Target, a glycosyltransferase family 9 protein from Flavobacteriaceae (possibly one domain of it): MKVLVIQQKMIGDVLTSTVLFEVLRNHFPEAELHYLVNSHTIPVIENNPVIDKVIPFTNEVESSKSEFKALRESVKKEGYDVVIDAYAKISSAWIAKSSGAKYRISYKKWYTQFAYTHTFSRHTMSLTQAGLAIENRLMLL

Starting design, a 66-residue minibinder: MSKEEKAEKKIKSMEKEAKEMFERKLEEWAEKYGLDEEDTKEIKEQMKDVIELLKEVFFIILFNIA

A model of the two together, with the target as the first chain:
């Protein structure tokens, strides 16, 4: 089983989402687990042994249509069985859709739901200022 | 017991495992990264979202793949 997790939020979200990988590894030891993150958040995950591959979302991918297309084609070629989109924005939705994975799982949003086979309602609290504080602190390390 | 009921029991056990693992990871991260009380409150809220995501993902994998 080959799994892609997409998390393009702040570094604190990237760090906490590694528990997803730990639990998946414990229950599916033969699974191949990939993590697509913004490049600046990589330092908190780059040495984590439960992550088989890190896929950077770079500034070039963000600003160039051809680079974004190349990323989407590389994701398609990987042949993921499951894509888990924890970001649920337009760009991550297109990456998930382009993967061709049979199971594409995310939060329920009307403008991104075209990309997913399964969506669920999110219980969300406001986290804006505290999330930024963690980001600034971890960037100094 | 139905396939769905077996999956729900396994998800409940996995949820307990994830919460216990999170508590250990939070202590490790607080020491490693010098997190204060406000940082840990934020991470606890973020972990609620991760646990909900994990439950949904496990249900789909256990019911449709495994």

The site combined the target's helical stretches around D13–H27 and T128–L138 with strand residues such as I84, I105 and F120 and the R122–L127 loop. The binder lay against it with two helices. All structures and binding effects here came from computation, not experiment. Swaps are always in the binder, and each round was built on and compared with the running best.

Round 1, Y33F+E45Y+E56D, ranked about level with the start. In helix 1, F33 kept the hydrophobic contact with target L15 and L138, suggesting that the hydroxyl was dispensable. In helix 2, Y45 let go of the target loop, while D56 stayed against target F120.

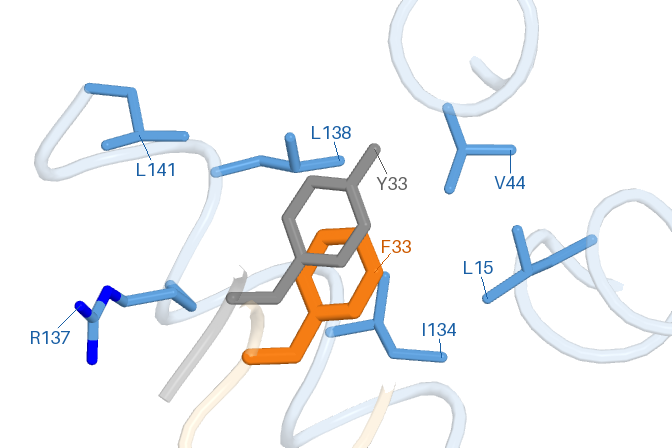
Y33F beside target L15, V44, I134 and L138, with the old side chain gray, the new one orange and target residues blue. The close-ups each come from a single predicted structure, whose polar contacts are dashed; only those that persist from model to model count as bonds in the text.

Round 2, V50I+L54K+I61R, ranked far lower, with no reliable binding pose. In helix 2, L54 had rested on target L20 and V23, and I61 on target M1 and F28. Putting charges on these greasy surfaces was probably more costly than enlarging V50 beside target S17.

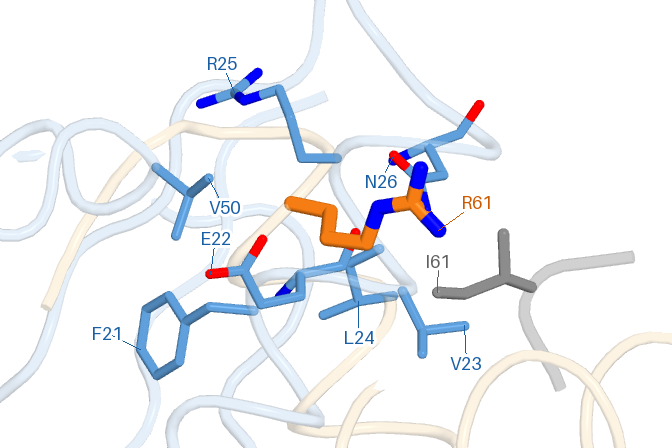
I61R, overlaid on the earlier design's pose, with target F21 through N26.

In round 3, Y33L+L35Y+D49E ranked lower. L33 only grazed the target leucines that the tyrosine had covered, and Y35, in the connecting loop, made little contact. D49 had formed a salt bridge with target R122, whereas the longer E49 sat near target D13, where like charges could repel.

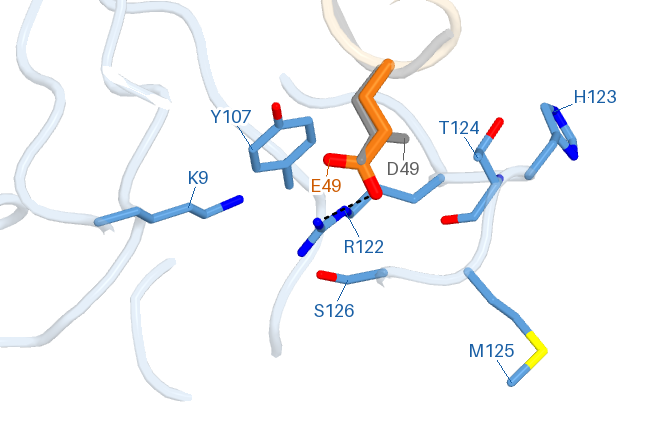
D49E with target K9, Y107 and R122 through S126.

Round 4 tried G34W+I43V+A66Y and left the ranking essentially unchanged. The smaller V43 drew back from target T16 and I134. W34 gained a backbone hydrogen bond to target R137, and the terminal Y66 reached target M1 and F28, so gains and losses may have cancelled.

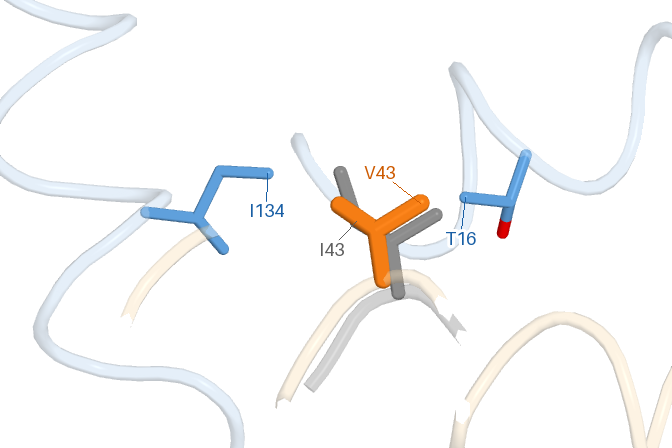
I43V with target T16 and I134.

Round 5, E42P+I43L+E52L, also roughly tied. P42 kept target A130 but lost L127 and I134, L43 shifted from target I134 toward G12, and L52 settled against target F120 and H123. The start remained the running best.

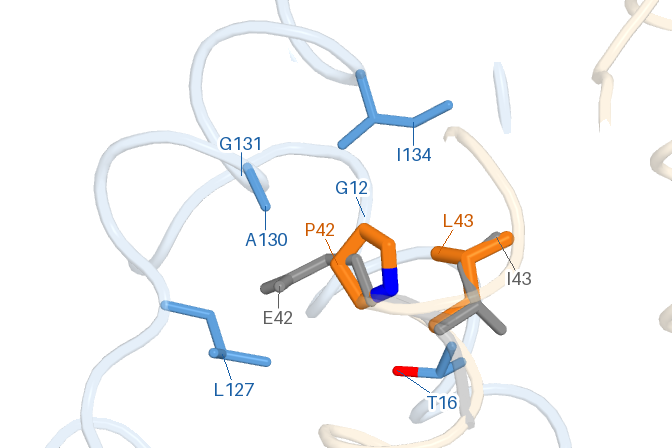
E42P+I43L with target G12, T16, L127, A130 and I134.

With M21I+M47I+A66V, round 6 ranked higher and became the running best. V66 rested on target F28, which alanine had only brushed. However, I21 kept target E22 but lost V23, and I47 kept target V19 but lost T16. Isoleucine is less flexible than methionine, which might have helped, but the contacts did not clearly explain the gain.

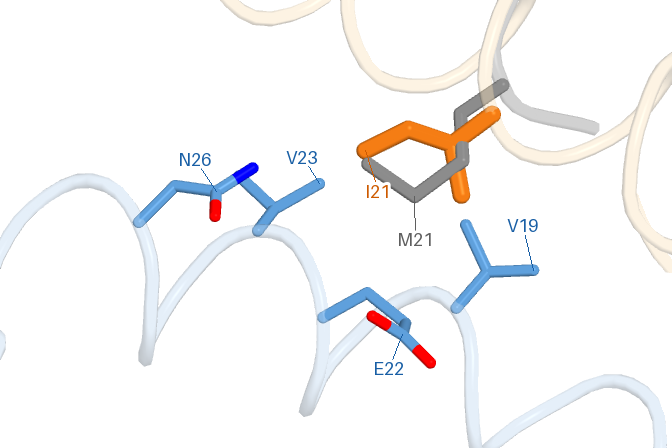
M21I with target V19, E22, V23 and N26.

Round 7, F22L+L35M+Q46W, ranked much lower. L22 lost the phenylalanine's contact with target V19, while M35 reached target I134. W46 retained the glutamine's neighbors, target D13 and T16, and spread along the T124–L127 loop. That large ring may have crowded a fairly polar spot.

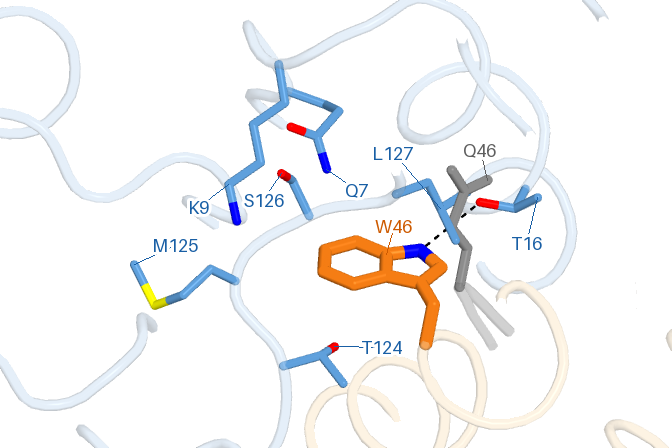
Q46W with target Q7, K9, T16 and T124 through L127.

E17Q+A18T+F58Y made no appreciable difference in round 8. Q17 kept the hydrogen bond to target H27 but lost the one to N26. T18 leaned on target V23, and Y58 added a hydrogen bond to target H27 while preserving the aromatic packing on H27 and F28.

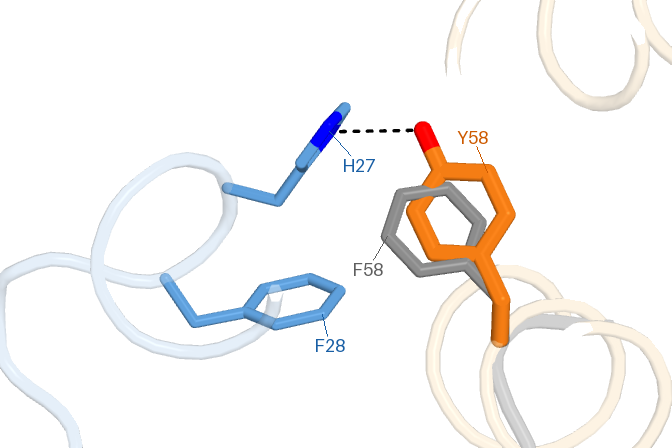
F58Y with target H27 and F28.

Round 9, K25R+I60V+I65D, ranked higher, and all three swaps were carried forward. R25 preserved the salt bridge with target E22, and the smaller V60 still covered target Y103, I105 and H118. D65 gave up the isoleucine's packing on target M1 and Y103, so that contact seemed expendable. Nearby, binder E56 gained target I105, but no single swap could be credited.

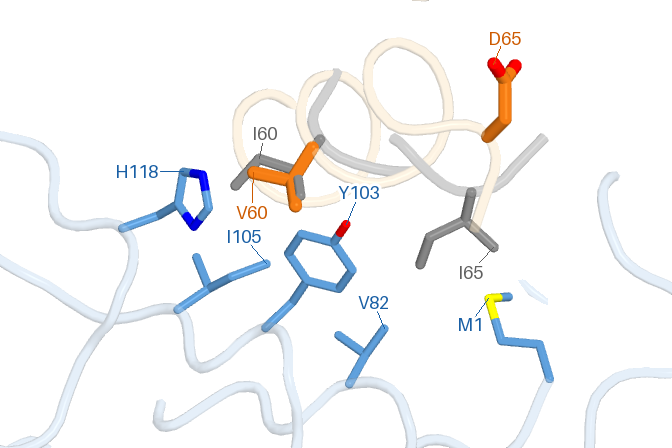
I60V+I65D with target M1, V82, Y103, I105 and H118.

Round 10 brought W29E+D36G+E45N and ranked far lower. In helix 1, W29 had covered target L15 and T16. E29 held only L15, and binder Y33 lost its packing too. Positions 36 and 45 had little target contact before or after, making the exchange of a large ring for a charge the likeliest cause.

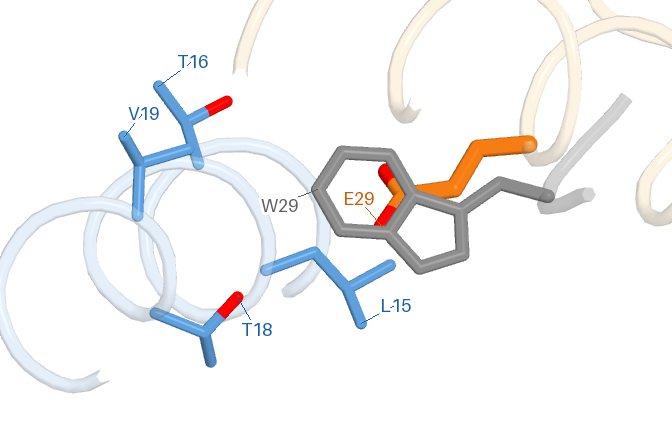
W29E with target L15, T16, T18 and V19.

In round 11, E42K+D49G+I61W ranked lower. K42 lost contact with target I134. G49 gave up a hydrogen bond to target T124, and glycine also tends to destabilize a helix. W61 touched the same target M1 and F28 as isoleucine, despite its extra bulk.

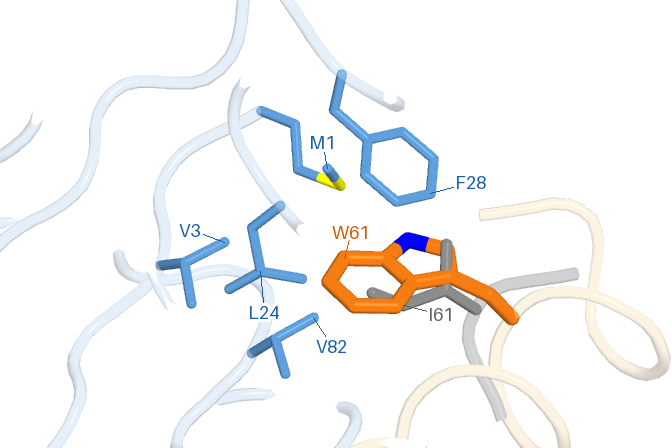
I61W with target M1, V3, L24, F28 and V82.

Round 12, Y33E+E45Y+I61W, came out much lower in the ranking. E33 abandoned the patch formed by target L15, V44, L138 and L141, plausibly because a carboxylate suits it poorly. Y45, like the glutamate, had no lasting contact. W61 now also reached target V3, L24 and V82, but the wider contact did not rescue the design.

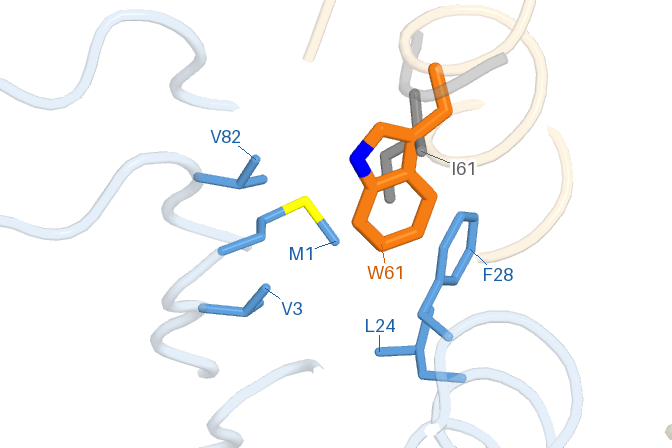
I61W with target M1, V3, L24, F28 and V82.

For round 13, E27P+D39E+Q46S ranked about even. Position 27 stayed clear of the target. E39 lost the salt bridge with target R137 and moved toward Q129, A130 and A133. S46 traded target D13 and T16 for L127, suggesting that this position accepted a small polar residue more readily than tryptophan.

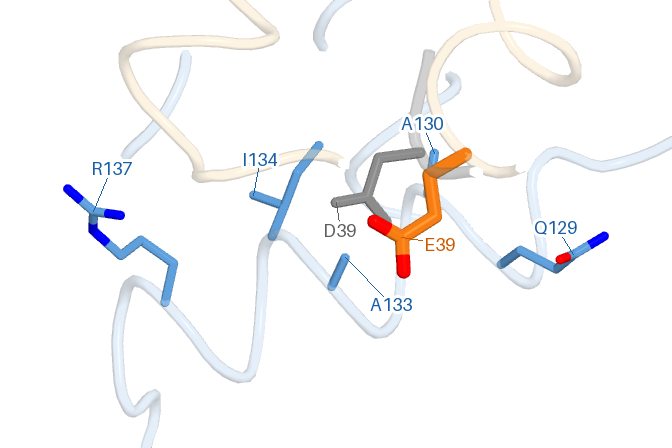
D39E with target Q129, A130, A133, I134 and R137.

Round 14, Y33M+E42W+N64I, ranked lower. M33 kept target L15 and L138 but lost V44 and L141, and I64 added target H118 to Y103. W42 spread from target A130 and I134 to G12, D13 and L127, while binder Q46 lost its hydrogen bond to target T16. The new ring may have displaced existing contacts.

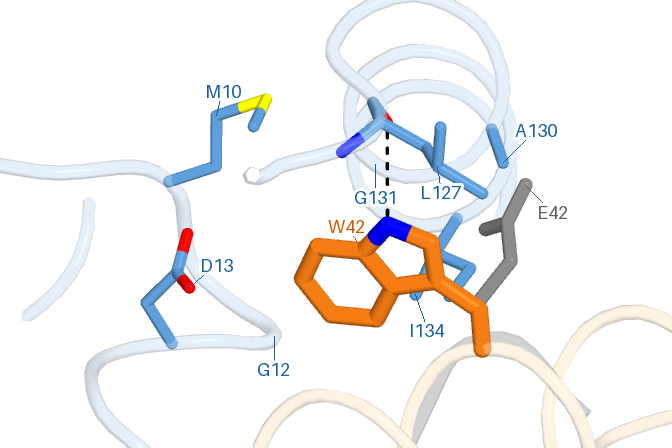
E42W with target G12, D13, L127, A130 and I134.

The ranking barely moved in round 15, with D39E+E42D+E56P. E39 and D42 both lost contact with the target helix carrying I134, and P56 kept target F120 but lost I105. Binder Y33 also slipped off target L15 and L141. The contacts did not explain why this cost so little.

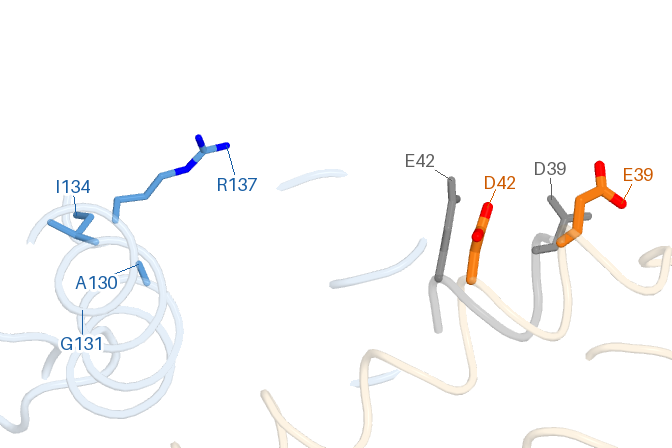
D39E+E42D with target A130, G131, I134 and R137.

Round 16, I43L+L54M+E56D, ranked higher and became the running best. L43 moved from target I134 to T16, L127 and A130. M54 kept the hydrophobic contact with target L20 and V23, and D56 formed a salt bridge with target R122 while staying on F120. I43L and E56D had each appeared in a tied round, so the gain may have depended on L54M, the combination or swaps inherited since.

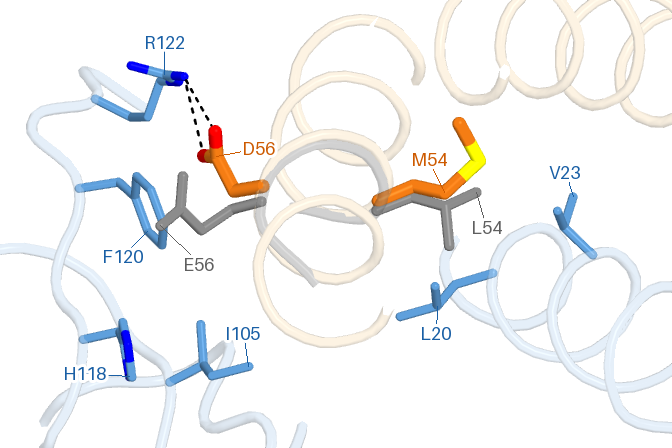
E56D+L54M with target L20, V23, I105, F120 and R122.

That design was the overall best. It ranked far higher than the start, had a confidently predicted interface, and carried M21I+K25R+I43L+M47I+L54M+E56D+I60V+I65D+A66V.

Its sequence: MSKEEKAEKKIKSMEKEAKEIFERRLEEWAEKYGLDEEDTKELKEQIKDVIELMKDVFFVILFNDV

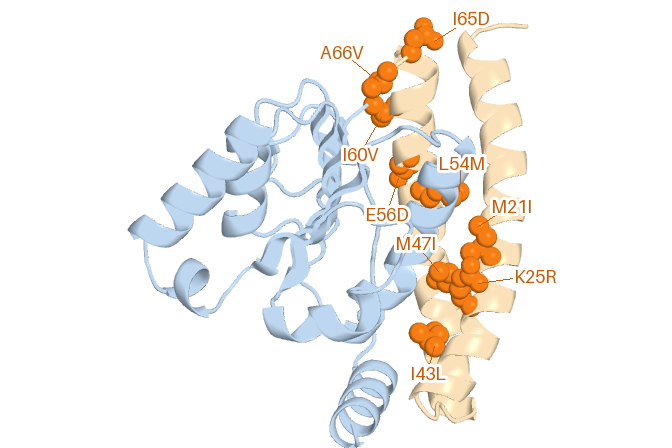
The final complex, with the target pale blue, the binder pale orange and side chains that differ from the start as orange spheres.

Overall, the predictions favored aromatic residues at binder positions 29 and 33, over the target's L15 patch. Position 33 tolerated phenylalanine, whereas every design with a non-aromatic residue there ranked lower. They also favored a hydrophobic face on helix 2: L43 and I47 against target T16 and V19, M54 and F58 against target L20, V23 and F28, V60 on the target strands, and I61 on target M1 and F28. Binder L53 and V57 extended that face over target I84, though neither was varied.

Around that face, the favored design placed R25 opposite target E22, D56 opposite target R122, D49 against the target's T124–M125 loop segment, and a modest polar side chain at 46. The predictions argued against charges at 29, 33, 54 or 61, tryptophan at 42, 46 or 61, and glutamate or glycine at 49, although each was tested only alongside other swaps. The modelled gains came mostly with conservative changes, and a side chain that touched more of the target did not necessarily rank higher.